# Side-chain replacements in a minibinder against a bacterial DUF3703 domain-containing protein

The starting design is an 84-residue minibinder that lays two helices against a largely hydrophobic helical surface of its target, a bacterial DUF3703 domain-containing protein.

Target sequence: MIDRTPPAIAAFLAREYQAARAAEDQAQIDQSWHHLERAHIVAQNWLKAHCYSHWRMLALAYRQRDWREVSGQIVRLALAPLGNLIGGLPVGNSGRSDVSAFARMGIPSDLRAILQSTQ

Starting design: NDPNVITMEFPDGDGMTLIFIIPRSRARRALKALIPVSALHYSIFRRLYRAARKAGDKEAAQVFSNKMDVATAMEEGFREELAR

A model of the two together, with the target as the first chain:
């Protein structure tokens, strides 16, 4: 399977992941989750990026010893390839365990612009 | 009550509900894939459960045990729906 993340998307994701780590290093855990959620909204359209976004959420959850979130991310990581291969991905989904895996959510306008630039 | 989807709900083991909304046009394909994914979830959580018990971490073990139960319910539910 070949699923190549566009360069502009890859650059955006790298910036969000850097911001997530910087926030975590400053003990701003809610802000770190905010960046990972933004990354998931964008990344879910590309299989490899989608799986990586859940891996990053899993890693943060593990470092926080949040076993409920760890379990939720394991579930979502295993489901991610199915969603990308079959279709029906929920638009705007944050990727967190407290949100239904199939819930459709609004897309922030800046993220919509980035996604539209690759279409 | 969208007639173009199948909605399936499962307790998630932590007081929440897992909701699957499956387009009818893709239902058989999706269900056939969800069954082995549910079995994979069970296998992963069983390994994590055993590791948590060996480490004496009762809270983690309970979380993972609940997820094993959820995975079992999901596999059974998806198989029943596919058989209809």
């Amino acid at each position: 399977m070949i699923d190549r993340t566009p360069p502009a998307i890859a650059a955006f994701l790298a910036r969000e992941y850097q911001a997530a780590r910087a926030a975590e290093d400053q003990a701003q855990i809610d802000q770190s989750w905010h960046h990972l959620e933004r990354a998931h909204i964008v990344a879910q359209n590309w299989l490899k990026a989608h799986c990586y976004s859940h891996w990053r959420m899993l890693a943060l959850a593990y470092r926080q010893r949040d076993w409920r979130e760890v379990s939720g991310q394991i579930v979502r990581l295993a489901l991610a390839p199915l969603g990308n291969l079959i279709g029906g991905l929920p638009v705007g989904n944050s990727g967190r365990s407290d949100v239904s895996a199939f819930a459709r959510m609004g897309i922030p306008s800046d993220l919509r612009a980035i996604l539209q630039s690759t279409q | 009550n969208d007639p173009n989807v199948i909605t399936m709900e499962f307790p998630d083991g932590d007081g929440m509900t897992l909701i699957f909304i499956i387009p009818r046009s893709r239902a058989r394909r999706a269900l056939k894939a969800l069954i082995p994914v549910s079995a994979l979830h069970y296998s992963i959580f069983r390994r994590l459960y055993r590791a948590a018990r060996k480490a004496g971490d009762k809270e983690a073990a309970q979380v993972f045990s609940n997820k094993m139960d959820v995975a079992t319910a999901m596999e059974e539910g998806f198989r029943e729906e596919l058989a209809r």

In binder helix 1, A33 and L34 rest on target L82, V37 meets A78, and H41, I44 and F45 together cover target S71, I74, V75 and A78. In helix 2, binder A60, V63 and F64 gather around target W67, while binder K67 lies against target S71. Outside the helices, binder D14 forms a salt bridge with target R68, F20 touches target L79 and F102, and R26 hydrogen-bonds to the backbone of target I86.

All structures and binding outcomes here are computed predictions, with no experimental measurement behind them. Each variant is compared with its parent, the best design up to that point.

## 1. V37T + D57N

V37T + D57N is predicted to improve binding greatly. In helix 1, T37 keeps valine's contact with target A78 and also reaches L82, while binder loop position 57 only grazes target W67 before and after. Helix 2 gains contacts too, E59 with target W67 and F64 with target V70 and S71. The binder may be seating more closely, though neither replacement can be credited alone. This variant becomes the parent.

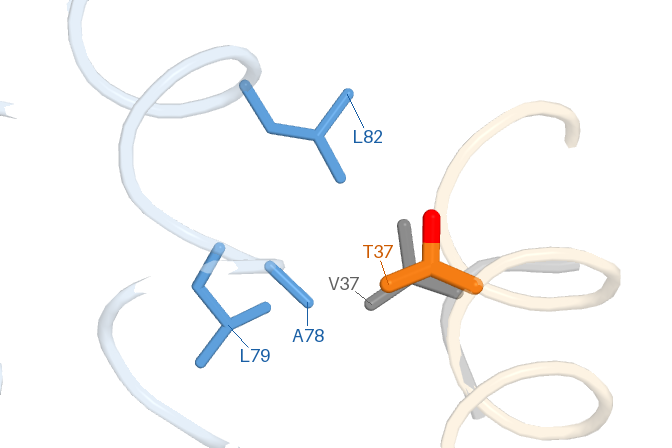
Binder V37T beside target A78, L79 and L82, with the old side chain gray, the new one orange and target residues blue. Only one of the repeated predictions is pictured each time, with dashes for its possible hydrogen bonds; only those that persist from model to model count as bonds in the text.

## 2. F45S + K67R

This pair is predicted to be severely damaging. In the parent, F45 covers target S71, I74 and V75, and K67 also meets S71; the variant cannot be placed reliably. Serine probably leaves that hydrophobic patch uncovered, although the bulkier arginine may contribute. The parent is retained.

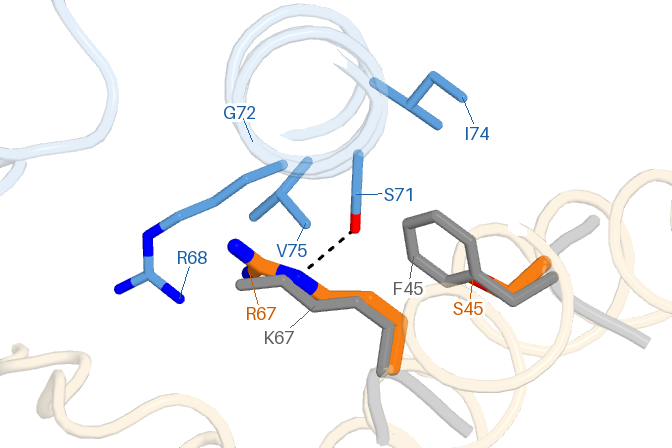
Binder K67R and F45S near target R68, S71, G72, I74 and V75.

## 3. F45L + E59R

F45L + E59R is predicted to impair binding sharply and is dropped. No dependable binding arrangement emerges. Leucine is hydrophobic but may not match the ring's coverage of target I74 and V75, while E59R reverses a charge beside target W67.

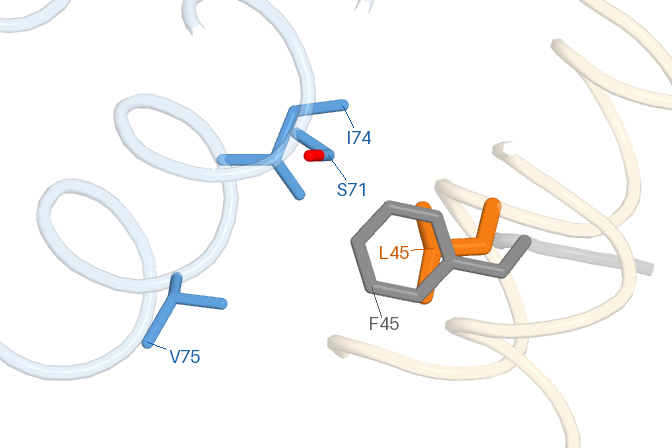
Binder F45L with target S71, I74 and V75.

## 4. M16A + V70L

These replacements are predicted to be advantageous, and both carry forward. Binder loop residue M16 lies against target D98, whereas A16 just brushes target R68. Binder D14 gains a backbone hydrogen bond with R68, and K67 a hydrogen bond to target S71. Binder position 70, in helix 2, has no lasting target contact either way. A smaller residue may let the loop settle, but an indirect effect of L70 remains possible.

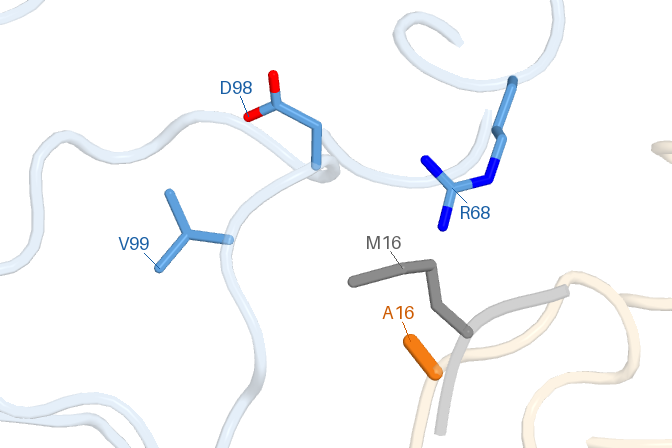
Binder M16A near target R68, D98 and V99.

## 5. L48W + F64V

L48W + F64V is predicted to be highly damaging. Binder L48 only grazes target I74, while W48 reaches from helix 1 to W67, V70 and I74. However, V64 gives up the contacts with target V70 and S71, binder E59 and V63 leave W67, and K67 loses its hydrogen bond. The tryptophan and a new backbone hydrogen bond between binder T17 and target S100 apparently cannot offset a loosened helix 2. The parent stands.

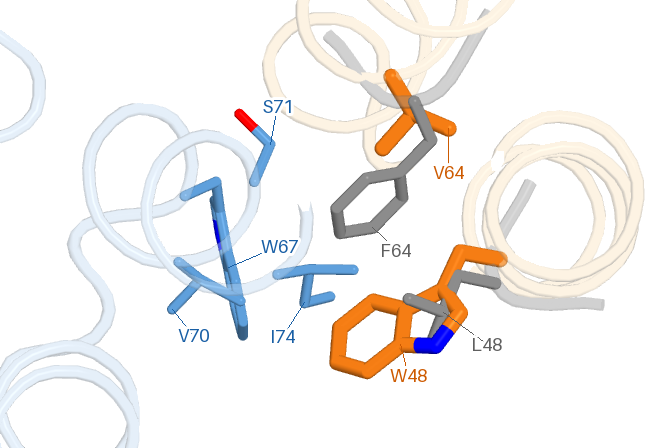
Binder L48W and F64V with target W67, V70, S71 and I74.

## 6. T37W + K67L

Together these are predicted to impair binding severely, and neither is kept. The modelled placement becomes uncertain. Tryptophan is plausibly too large for threonine's place against target A78 and L82, and leucine cannot supply lysine's hydrogen bond to target S71.

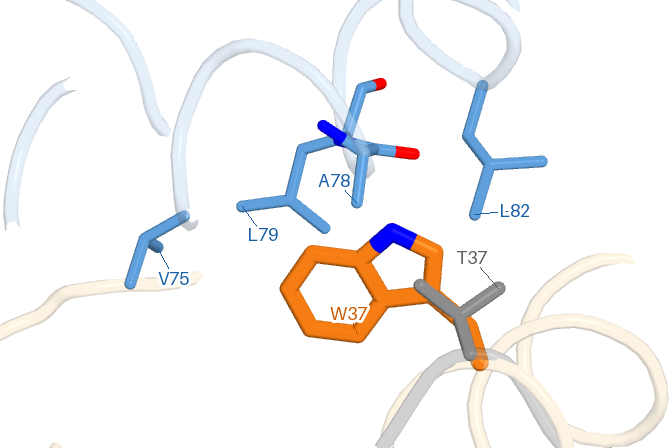
Binder T37W, laid onto the parent's pose, with target V75, A78, L79 and L82.

## 7. R26D + T37I

R26D + T37I is predicted to impair binding and is set aside. Binder I37 retains target L82 but loses A78, suggesting a poorer fit for the larger side chain. Loop residue R26 has no persistent target contact in this parent, and D26 only skims target I86, though the charge reversal could matter.

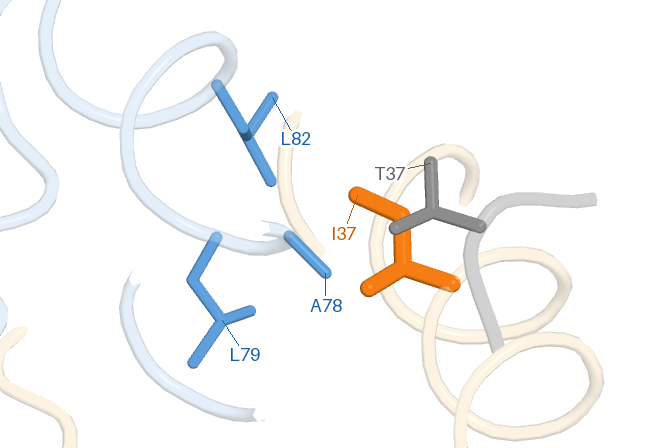
Binder T37I beside target A78, L79 and L82.

## 8. A33V + T37S

This variant is predicted to be damaging. Binder position 33 still meets target L82, but S37 trades threonine's packing for glancing contact with L79 and L82, and binder L34 leaves L82. Threonine's methyl group may be needed here, or V33 may nudge the helix away. The parent is unchanged.

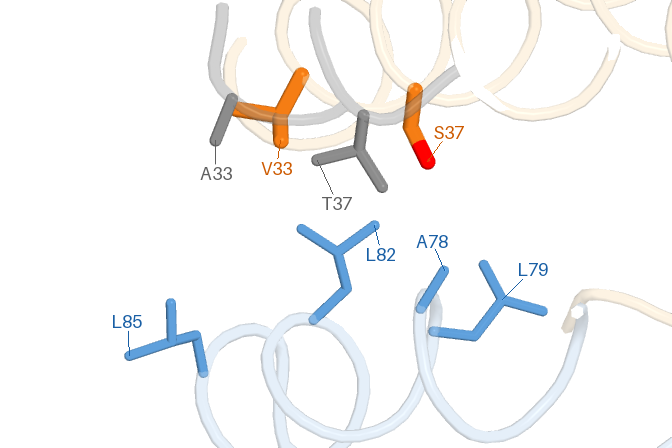
Binder T37S and A33V with target A78, L79, L82 and L85.

## 9. I21S + R29L

I21S + R29L is predicted to be tolerated, with no clear gain, and is not adopted. Neither isoleucine nor serine at position 21, in binder strand 2, holds a target contact. In helix 1, R29 brushes target L85 and L29 rests on I86, an added hydrophobic contact that seems to count for little.

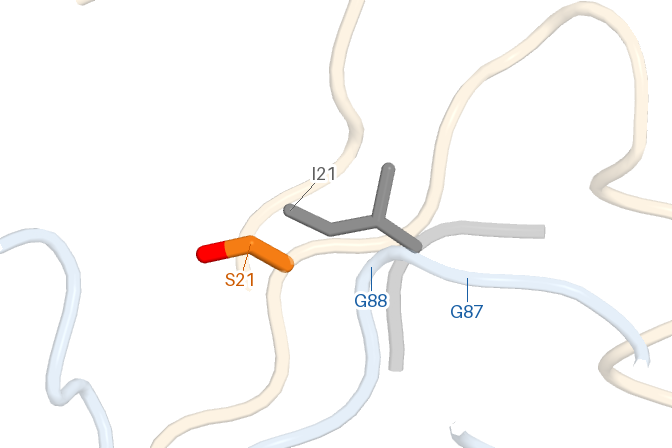
Binder I21S near target G87 and G88.

## 10. V63Q + K67L

These helix 2 replacements are predicted to impair binding greatly and are discarded. The parent's V63 sits against target W67 and R68, and K67 hydrogen-bonds to S71; the variant has no well-defined position. A polar amide at the packing site, a nonpolar group at the hydrogen-bonding site, or both could be responsible.

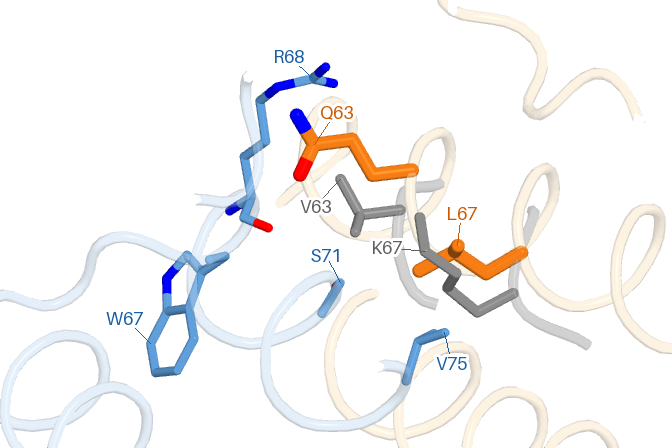
Binder K67L and V63Q with target W67, R68, S71 and V75.

## 11. D14K + F45I

D14K + F45I is predicted to be very damaging, so the parent stays. No reliable complex is modelled. Lysine brings a positive charge to where D14 engages target R68, which probably repels it, and isoleucine removes the ring that covers target S71, I74 and V75.

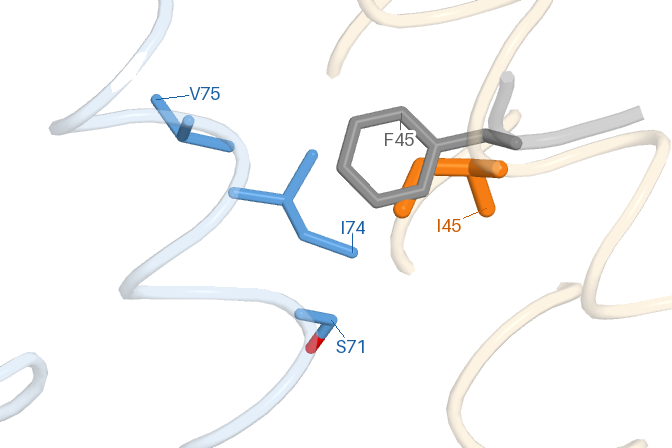
Binder F45I beside target S71, I74 and V75.

## 12. T17G + I21M

This strand 2 pair is predicted to leave binding about the same and is not carried forward. Neither original residue holds a target contact. G17 merely skims target S100, and M21 target I86 and G87, consistent with both positions being peripheral.

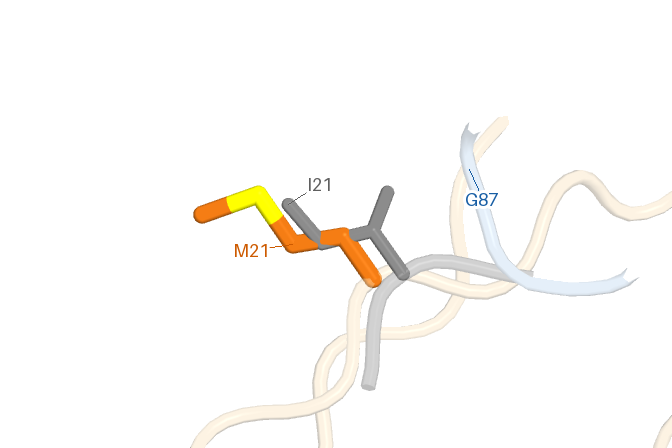
Binder I21M near target G87.

## 13. F45A + K67I

F45A + K67I is predicted to impair binding drastically. The variant lacks a trustworthy pose, so the explanation rests on the parent: alanine removes most of the packing against target I74 and V75, and isoleucine cannot hydrogen-bond to target S71. Both are dropped.

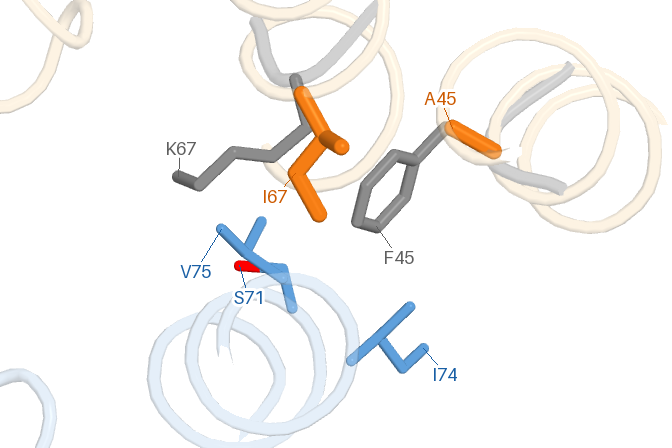
Binder K67I and F45A, laid onto the parent's pose, with target S71, I74 and V75.

## 14. F45I + E59L

This combination is predicted to be severely damaging and is not kept. It alters the binder's contacts with target W67, S71, I74 and V75, and the placement is again uncertain. F45I gives the same result with different partners, which points toward the missing ring without isolating it.

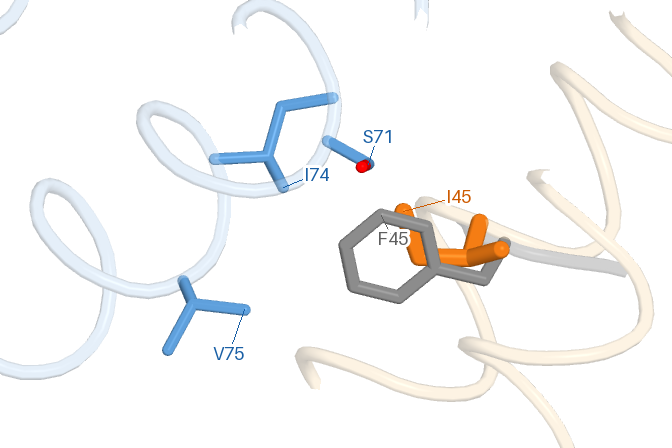
Binder F45I with target S71, I74 and V75.

## 15. I22Y + A60T

I22Y + A60T is predicted to impair binding. Binder position 22, in strand 2, stays out of lasting contact. T60 touches target W67 as alanine does, but binder E59 and V63 lose that ring, suggesting that the branched side chain crowds them off it. Binder I44 gains target I74, and D14 exchanges its backbone hydrogen bond with R68 for a salt bridge. The parent remains.

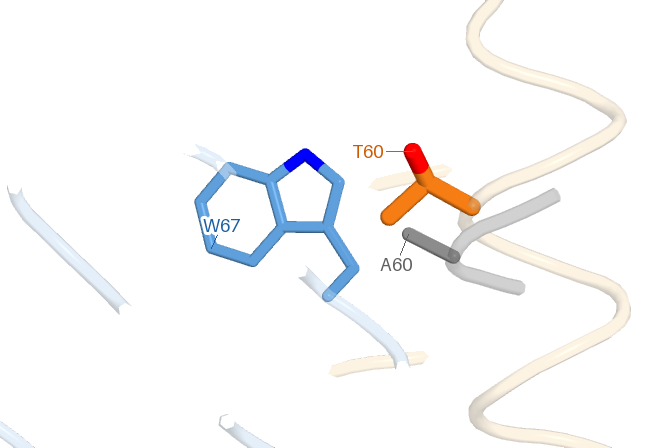
Binder A60T beside target W67.

## 16. I21R + R29D

These charge changes are predicted to be tolerated, without displacing the parent. Binder position 21 still makes no stable contact, and D29 loses only arginine's light touch on target L85, so little appears to be at stake.

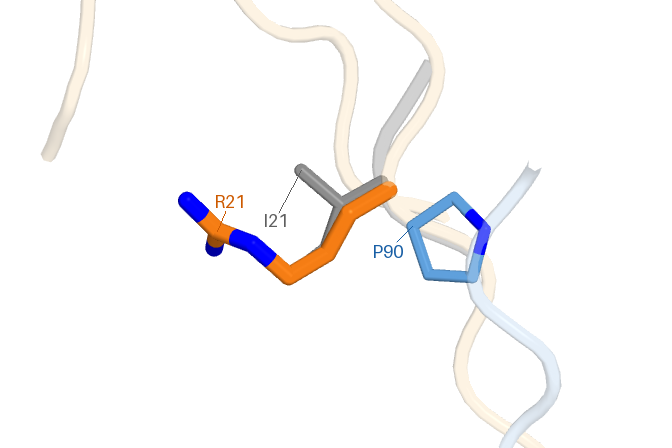
Binder I21R near target P90, with the parent laid onto the variant's pose.

## 17. T17F + E59L

T17F + E59L is predicted to be damaging and is set aside. Binder position 17 engages the target in neither form, while L59 only grazes target W67, where glutamate packs. Binder D14 and V63 also lose target R68. Removing a negative charge near that arginine may be the cause, or F17 may disturb the adjoining loop.

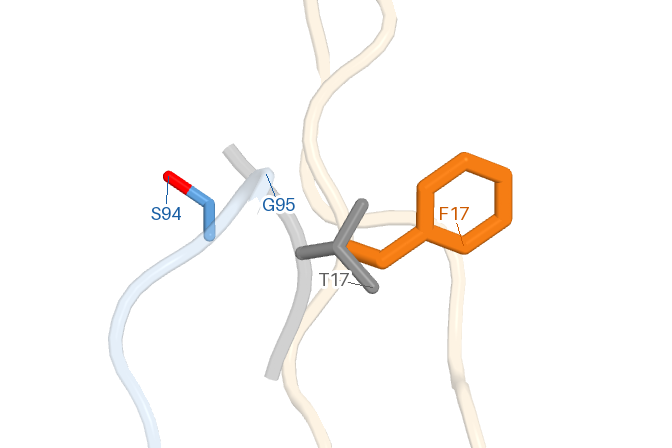
Binder T17F near target S94 and G95, with the parent laid onto the variant's pose.

## 18. T17P + I19V

This variant is predicted to be roughly neutral, and the parent is kept. In strand 2, I19 rests on target F102, whereas V19 lies against target S100 and makes a backbone hydrogen bond with it. P17 just brushes S100. The exchange appears to be about even.

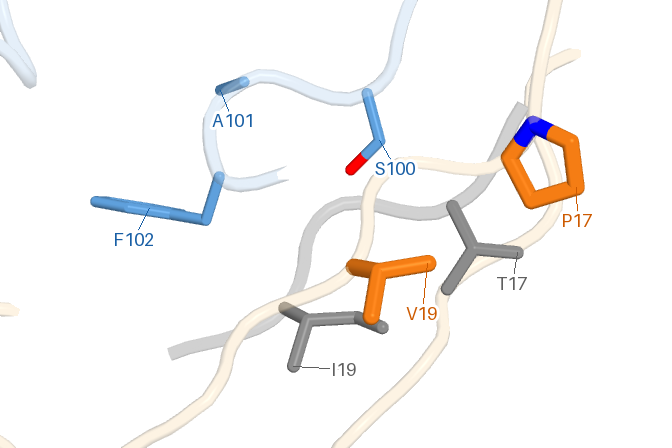
Binder I19V and T17P with target S100, A101 and F102.

## 19. I19M + H41L

I19M + H41L is predicted to improve binding, and both replacements are kept. In helix 1, L41 gives up histidine's hydrogen bond to the target V75 backbone and its contact with L79, but retains V75 and A78 and adds I74, a nonpolar setting that should suit leucine. M19 leaves target F102 and forms a backbone-to-backbone hydrogen bond with V91, while binder L18 and F20 gain target P90. Binder D14 trades its backbone hydrogen bond with R68 for a salt bridge. The benefit could come from the helix, the strand or both.

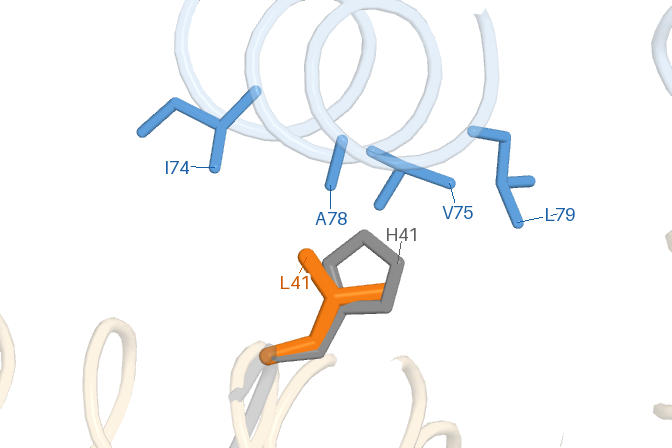
Binder H41L with target I74, V75, A78 and L79.

## The best design and what the target favors

Variant 19 is the best overall. It carries M16A + I19M + V37T + H41L + D57N + V70L and is predicted to bind far better than the starting design, with a confidently modelled interface.

Final design: NDPNVITMEFPDGDGATLMFIIPRSRARRALKALIPTSALLYSIFRRLYRAARKAGNKEAAQVFSNKMDLATAMEEGFREELAR

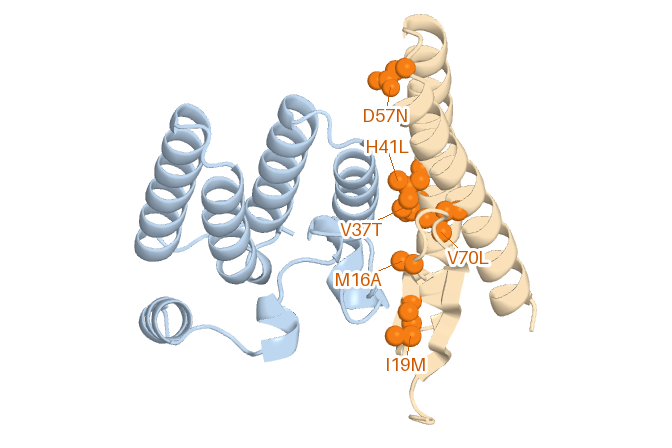
The final complex, with the target pale blue, the binder pale orange and side chains that differ from the start as orange spheres.

Because the replacements come in pairs, preferences at single positions are inferences. In binder helix 1, the predictions favor phenylalanine at 45 over target S71, I74 and V75, leucine at 41 beside it, and threonine at 37 against target A78 and L82. In helix 2, they favor E59, a small A60 and a nonpolar V63 around target W67, an aromatic F64 against target V70, and K67 hydrogen-bonding to target S71. An acidic D14, with a small residue at 16 nearby, suits target R68, and binder strand 2 with M19 lies along target P90 and V91.

Binder positions 21 and 29 accept varied chemistry. The predictions argue against removing the rings at binder 45 or 64, changing side-chain size at 37, enlarging 60, placing a positive charge at 14, or making 67 nonpolar.